Designing a nanobody against a Clostridium phage protein

Target, a phage protein from Clostridium: MKILKINNEQFKADKIIKNQTDILGQNLNGNEVFAFRGISDFAGFTVIKEDGEGCDFDTLEPTIADLQTQIFKLTTQLINGGAL

Starting nanobody, numbered sequentially along the chain: QVQLVESGGGLVQAGGSLRLSCAASGRTFSINLMGWFRQAQGKEREFVATIHLRGGSTYYTNSVKGRFTISRDDATNTVYLQMNSLKPEDTAIYYCAANRPRGPVFLLGEEGYDYWGQGTQVTVSS

Predicted complex (target, then binder):
Amino acid sequence: MKILKINNEQFKADKIIKNQTDILGQNLNGNEVFAFRGISDFAGFTVIKEDGEGCDFDTLEPTIADLQTQIFKLTTQLINGGAL
Amino acid sequence: QVQLVESGGGLVQAGGSLRLSCAASGRTFSINLMGWFRQAQGKEREFVATIHLRGGSTYYTNSVKGRFTISRDDATNTVYLQMNSLKPEDTAIYYCAANRPRGPVFLLGEEGYDYWGQGTQVTVSS
């Protein structure tokens, strides 16, 4: 169990995942129990274990589908920008 | 369809306090997240605070943490922003915003909100 601390609030989850714009809390079943979307400044978000010891955000390994989506987005940007 | 109306803005000296109100009307059952944004002259609109109406959890941008408090009155469908220890840099038009994300989600960017009020001016003099 991990705790996301922000301001005077605490949010518990089994996994706390950070990507470029979001922080997601998931239980062991993979169900989302909280989310923060559209973060521009990650300062002030910290993760601890229930005993108070500091820990890192969990990471989500990209799937093949995630990578294919990224390649499509990049290719589209290159086409729209005239590089291809 | 939801309408949001802000009130409580005004002129105050640095160190002073103001309380903003945002009254929601219309299909208010269809919102579960309300928040405040502000826009200073010549700047982009920025996130200030949000409250999830299911459970009352809150989040604040760092520059207002400890000075501003967002709260809700369930009986009147009104959300408040109590602003204490005001500084000249808090001068802005304050906007109320709302939406209905699925689950316990906080939206910290303006693009995530569908409903907006007209804004109320807050001016903090030095």
């Amino acid at each position: 169990m991990k705790i996301l601390k922000i301001n005077n609030e605490q949010f518990k989850a089994d996994k706390i995942i950070k990507n470029q714009t979001d922080i997601l809390g998931q239980n062991l079943n993979g169900n989302e129990v909280f989310a923060f979307r559209g973060i521009s400044d990650f300062a002030g978000f910290t993760v601890i274990k229930e005993d108070g010891e500091g820990c890192d955000f969990d990471t989500l390994e990209p799937t093949i589908a995630d990578l294919q989506t990224q390649i499509f987005k990049l290719t589209t940007q290159l086409i729209n920008g005239g590089a291809l | 369809q939801v309408q949001l109306v802000e009130s409580g803005g005004g002129l105050v000296q640095a160190g002073g306090s103001l309380r903003l109100s945002c009254a929601a009307s219309g299909r208010t059952f269809s919102i579960n997240l309300m928040g405040w944004f502000r826009q200073a002259q010549g700047k982009e609109r920025e996130f200030v605070a949000t409250i999830h109406l299911r459970g009352g959890s809150t989040y604040y941008t760092n520059s207002v943490k400890g000075r501003f408090t967002i709260s809700r009155d369930d009986a009147t469908n009104t959300v408040y922003l109590q602003m204490n220890s005001l500084k000249p840099e808090d001068t802005a038009i304050y906007y109320c915003a709302a939406n209905r994300p699925r689950g316990p989600v906080f939206l910290l960017g303006e693009e995530g909100y569908d409903y907006w009020g007209q804004g109320t001016q807050v001016t903090v003099s030095s």

All structures and binding outcomes here were predicted by computer, and none was measured.

Step 1. The predicted grip of the F106L variant on the target loosened. In the binder's CDR3, F106 had packed against target F11 and F36 while its backbone hydrogen-bonded to target A35 and R37. The variant could not be placed reliably, perhaps because leucine offered less surface to those two aromatic rings.

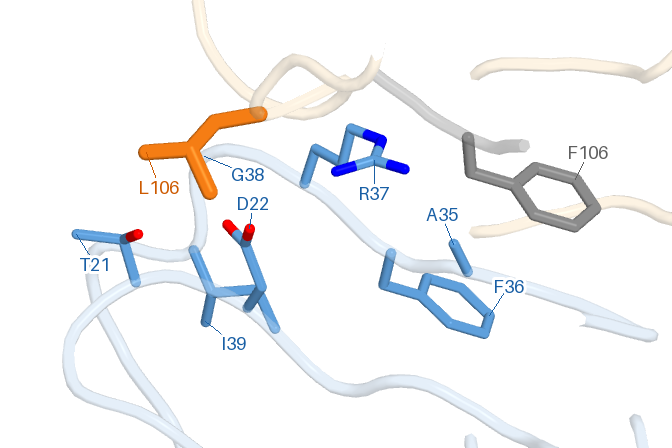
F106L near target A35, F36 and R37, with the old side chain gray, the new one orange and target residues blue. These views use one predicted model apiece and draw its polar contacts as dashes; the text goes by what most predictions agree on, which may be fewer bonds.

Step 2. Bearing V105F, the binder was predicted to bind less strongly than the working design, still the starting sequence. V105 in CDR3 had rested against A35 and R37 on a target strand. No dependable binding mode emerged with phenylalanine, whose ring may have been too bulky where a compact, strand-favoring valine had fitted.

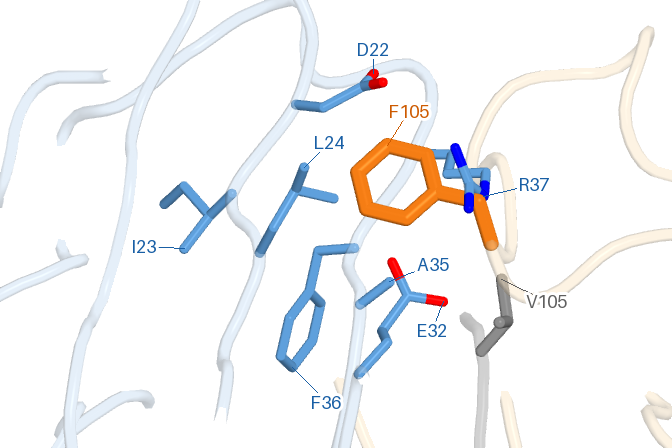
V105F with target E32, A35 and R37.

Step 3. In the F106Q variant, modelled recognition of the target was poorer than in the working design, and the arrangement of the complex was uncertain. Glutamine put a flexible, polar amide where the binder's ring had met target F11 and F36, probably a poor match for that hydrophobic surface.

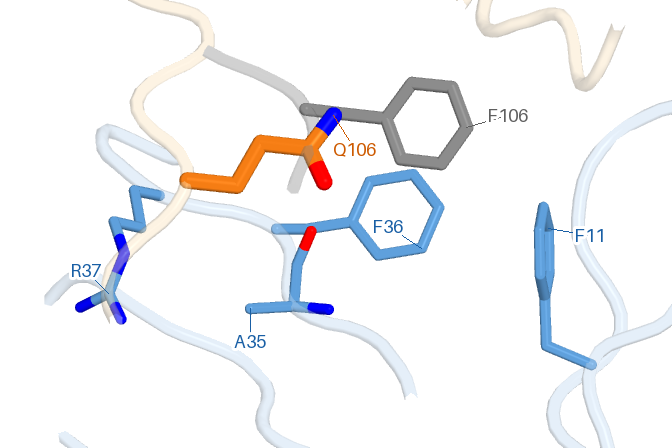
F106Q with target F11, A35, F36 and R37.

Step 4. Consider Y59N, which hurt predicted binding. Y59 in the binder's CDR2 had lain against target I6, F36 and F45, a second hydrophobic patch. The variant found no convincing fit, and a short, polar asparagine plausibly left that patch uncovered.

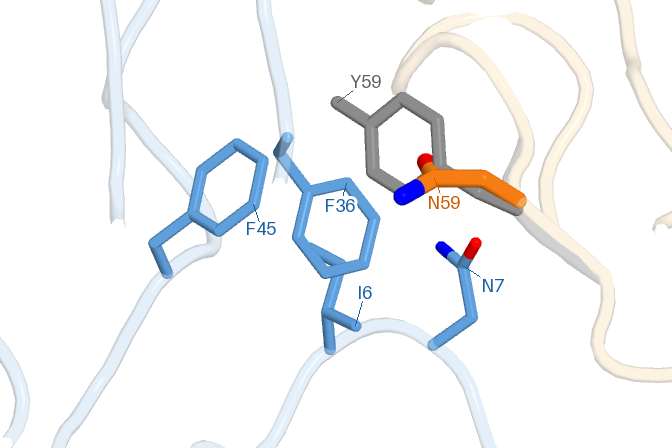
Y59N with target I6, N7, F36 and F45.

Step 5. With L108S, the computed grip on the target slackened. The binder's L108, in CDR3, had touched target F36 and I39 and shared a backbone hydrogen bond with target R37. Serine could make the same backbone bond in principle, so the loss of a well-defined complex more likely reflected the missing hydrophobic side chain.

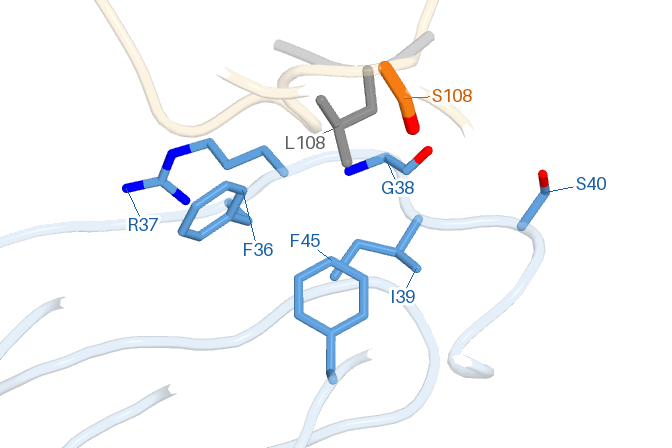
L108S with target F36, R37 and I39.

Step 6. Carrying G109S, the binder was expected to hold the target less strongly. G109 in CDR3 had only grazed target R37 and G38, yet the serine variant had no reliable placement. Such marginal contacts did not explain the result.

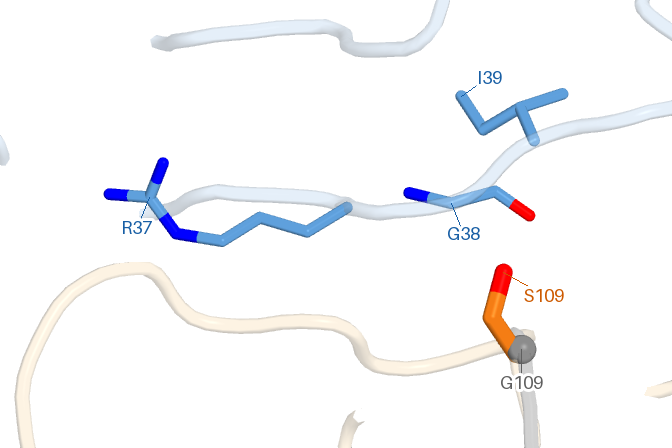
G109S with target R37, G38 and I39.

Step 7. In the P104I/L108F variant, predicted recognition fell below that of the working design. The binder's P104, in CDR3, had leaned on target V33 and F34, with a backbone hydrogen bond to target A35, while L108 had covered target F36 and I39. Both swaps kept hydrophobic character but altered shape. The resulting complex was uncertain, and neither swap could be blamed individually.

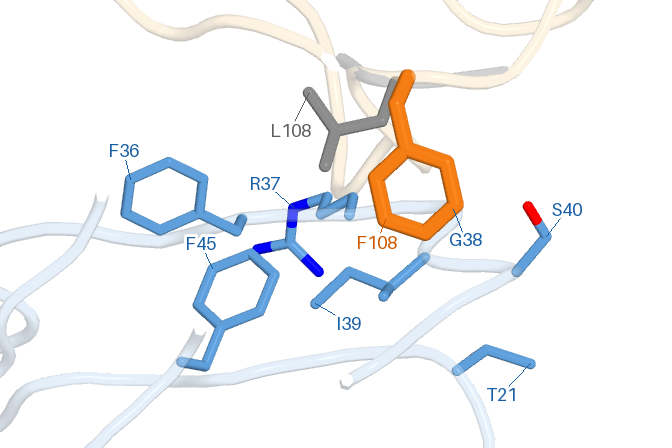
L108F with target F36, R37, I39 and F45.

Step 8. Next came Y59F/L108R, which weakened modelled binding and left the binder's position unresolved. The first swap removed only a hydroxyl from the ring facing target I6, F36 and F45. The second brought a positive charge toward target F36 and I39. Arginine looked the harsher change, but the pair could not show whether phenylalanine alone was tolerated.

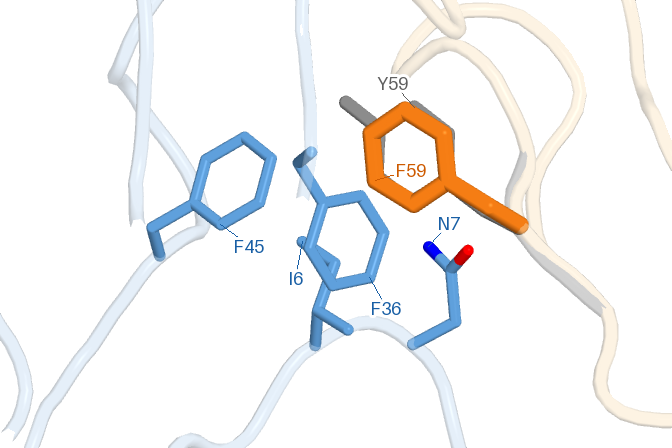
Y59F with target I6, N7, F36 and F45.

Step 9. The grip of the P104V/G109N variant was computed to loosen. Valine replaced the rigid proline beside target V33 and F34, and asparagine added a side chain near target R37 and G38. Without a trustworthy structure, the effects of these two CDR3 swaps could not be separated.

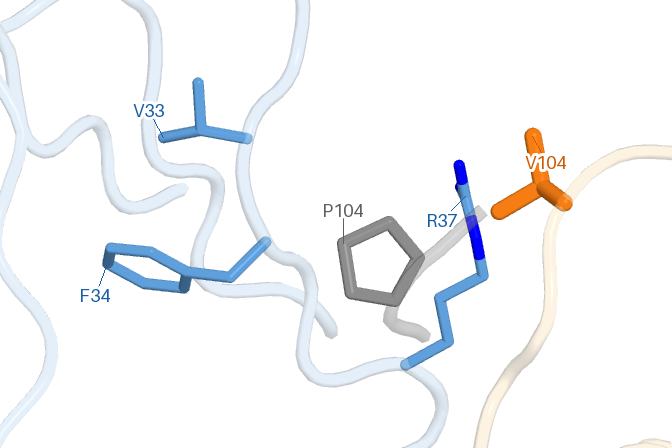
P104V with target V33, F34 and R37.

Step 10. Bearing Y59R/G109F, the binder had lower predicted affinity and no settled orientation on the target. Arginine replaced the ring that had covered target I6, F36 and F45, while phenylalanine added bulk where glycine had skirted target R37 and G38. Either could have been responsible.

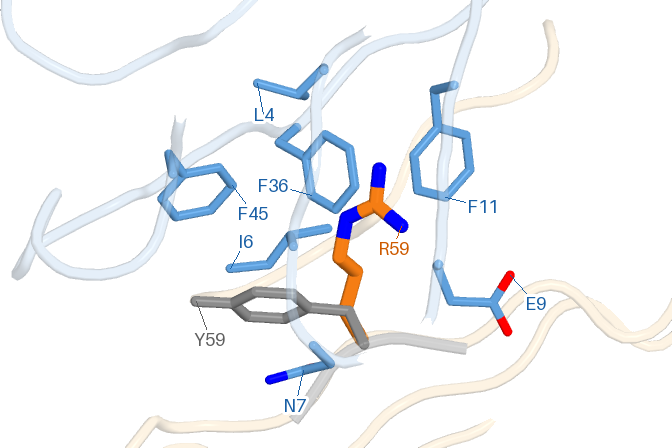
Y59R with target I6, E9, F36 and F45.

Step 11. For G109L, computed recognition was poorer than for the working design, and no credible complex formed. The binder's glycine had made little contact with target R37 and G38, so there was little packing to lose. This edge of the interface may simply have offered no home for a hydrophobic branch.

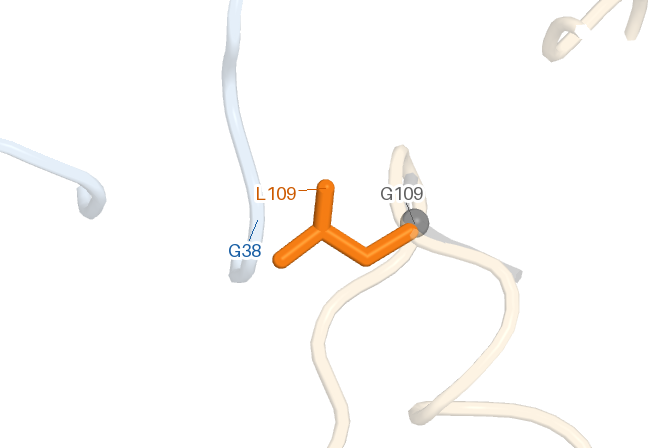
G109L with target G38.

Step 12. Now take F106H, which reduced predicted binding and made the binding mode doubtful. Histidine kept a ring opposite target F11 and F36, but a smaller, more polar one. Together with leucine and glutamine, it suggested that this binder position needed both the size and the hydrophobicity of phenylalanine.

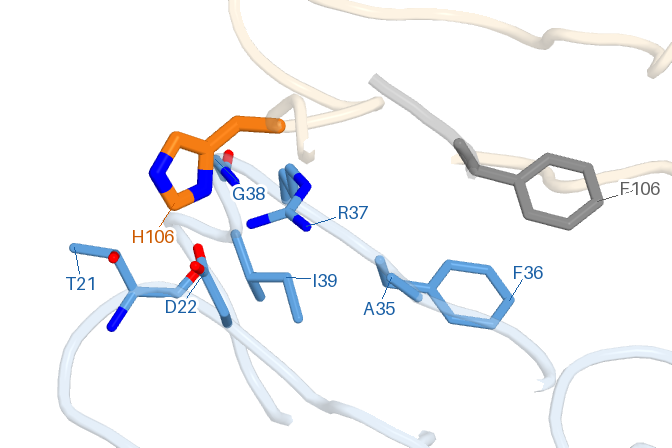
F106H with target A35, F36 and R37.

Step 13. The modelled grip of the G109D variant tightened. Where the binder's glycine had merely brushed target R37 and G38, aspartate packed against G38. Its short, polar side chain may have suited this loop, reaching further than serine without leucine's hydrophobic bulk. No salt bridge to target R37 appeared, so charge pairing was not established. G109D entered the working design.

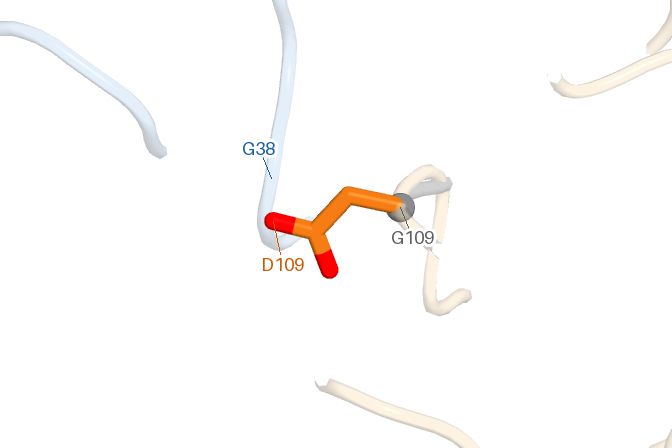
G109D with target G38.

Step 14. With P104L added, the binder was predicted to bind far less strongly than the working design. Proline's packing on target V33 and F34 and its backbone bond to target A35 gave way to an uncertain complex. Leucine may have given up proline's backbone restraint without supplying a shape that compensated. The swap was dropped.

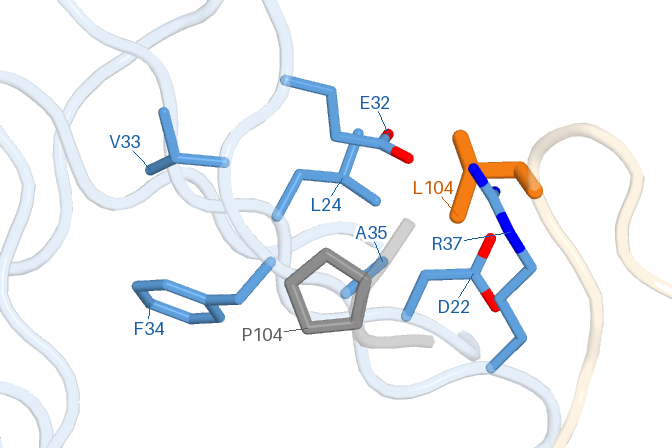
P104L with target V33, F34 and A35.

Step 15. In the S57R variant, predicted recognition was greatly improved over the working design. S57 in the binder's CDR2 had touched only target F11, whereas arginine packed against both E9 and F11. Its long side chain probably covered more of this target strand, and its positive charge may have complemented E9, although the modelled contact was packing rather than a salt bridge. S57R joined G109D in the working design.

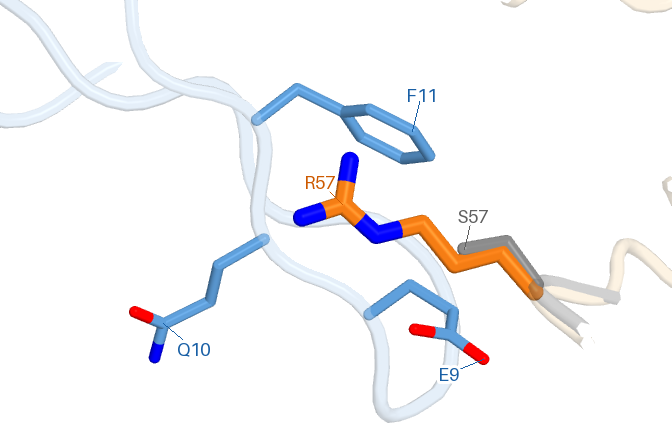
S57R with target E9, Q10 and F11.

Step 16. Turn to P104Y/D109N, which helped computed binding. The binder's Y104 kept the contact with target F34 and the backbone bond to target A35, but traded target V33 for F11. N109 packed on target G38 as aspartate had, while the binder's L107 lost its contact with target R37. A flat ring reaching two target phenylalanines may have supplied what leucine could not, but neither swap was tested alone, so the gain belonged to the pair. Both were carried forward.

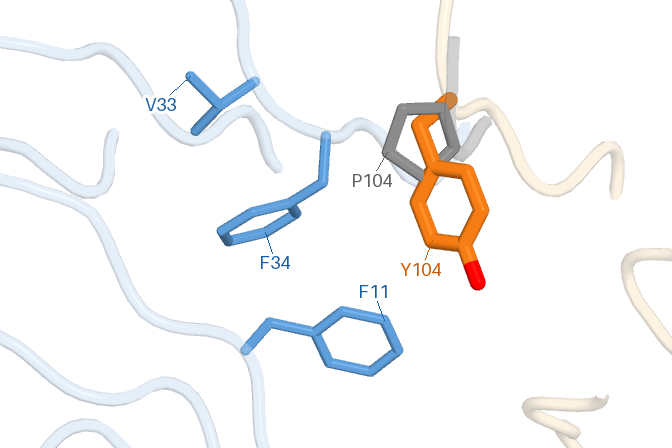
P104Y with target F11, V33 and F34.

Step 17. With L108Y, the predicted grip loosened sharply. The binder's leucine had fitted against target F36 and I39 beside its backbone bond to target R37, and the tyrosine variant could not be positioned with any certainty. Given that serine had also fared worse, the site seemed to favor a medium-sized aliphatic side chain. L108 was retained.

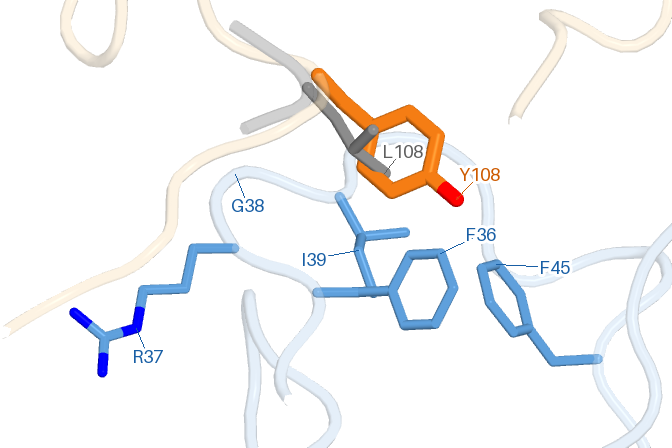
L108Y with target F36, R37, I39 and F45.

The best design overall came from step 16 and differed from the start by S57R/P104Y/G109N. It was predicted to bind far better than the starting nanobody, and its interface was modelled with confidence.

Final design: QVQLVESGGGLVQAGGSLRLSCAASGRTFSINLMGWFRQAQGKEREFVATIHLRGGRTYYTNSVKGRFTISRDDATNTVYLQMNSLKPEDTAIYYCAANRPRGYVFLLNEEGYDYWGQGTQVTVSS

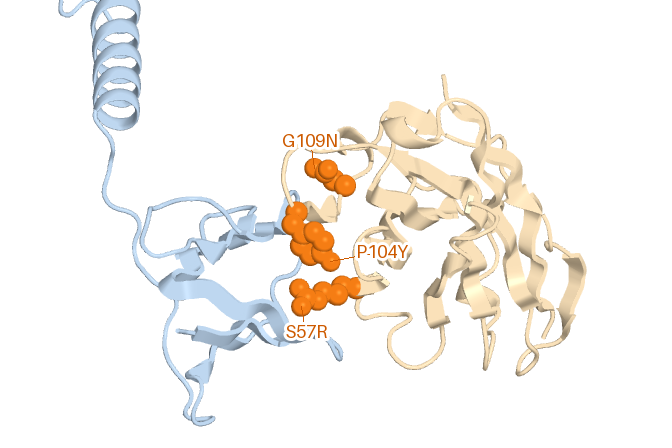
The whole final complex, with the target pale blue, the binder pale orange and the side chains that differ from the start as orange spheres.

Taken together, the predictions favored a binder whose CDR3 ran along the target's strand, with backbone hydrogen bonds from binder positions 104, 106 and 108 to target A35 and R37. Along that stretch they favored a compact valine at 105, phenylalanine at 106 against target F11 and F36, and leucine at 108 against target F36 and I39. Tyrosine at binder position 104, reaching target F11 and F34, was favored in combination with N109. At 109, the short polar side chains of aspartate and asparagine both packed on target G38.

In CDR2, the predictions favored a long, positively charged arginine at 57 across target E9 and F11, and retention of tyrosine at 59 over target I6, F36 and F45. Hydrogen bonds from the binder's T58, Y60 and N62 to target E9, N7 and D41, respectively, completed the final interface, though these binder positions were never varied.

The predictions disfavored smaller or more polar residues at binder position 106, asparagine at 59, phenylalanine at 105, serine or tyrosine at 108, serine or leucine at 109, and leucine at 104. Isoleucine and valine at 104 also appeared only in weaker predicted binders, but always alongside a second swap.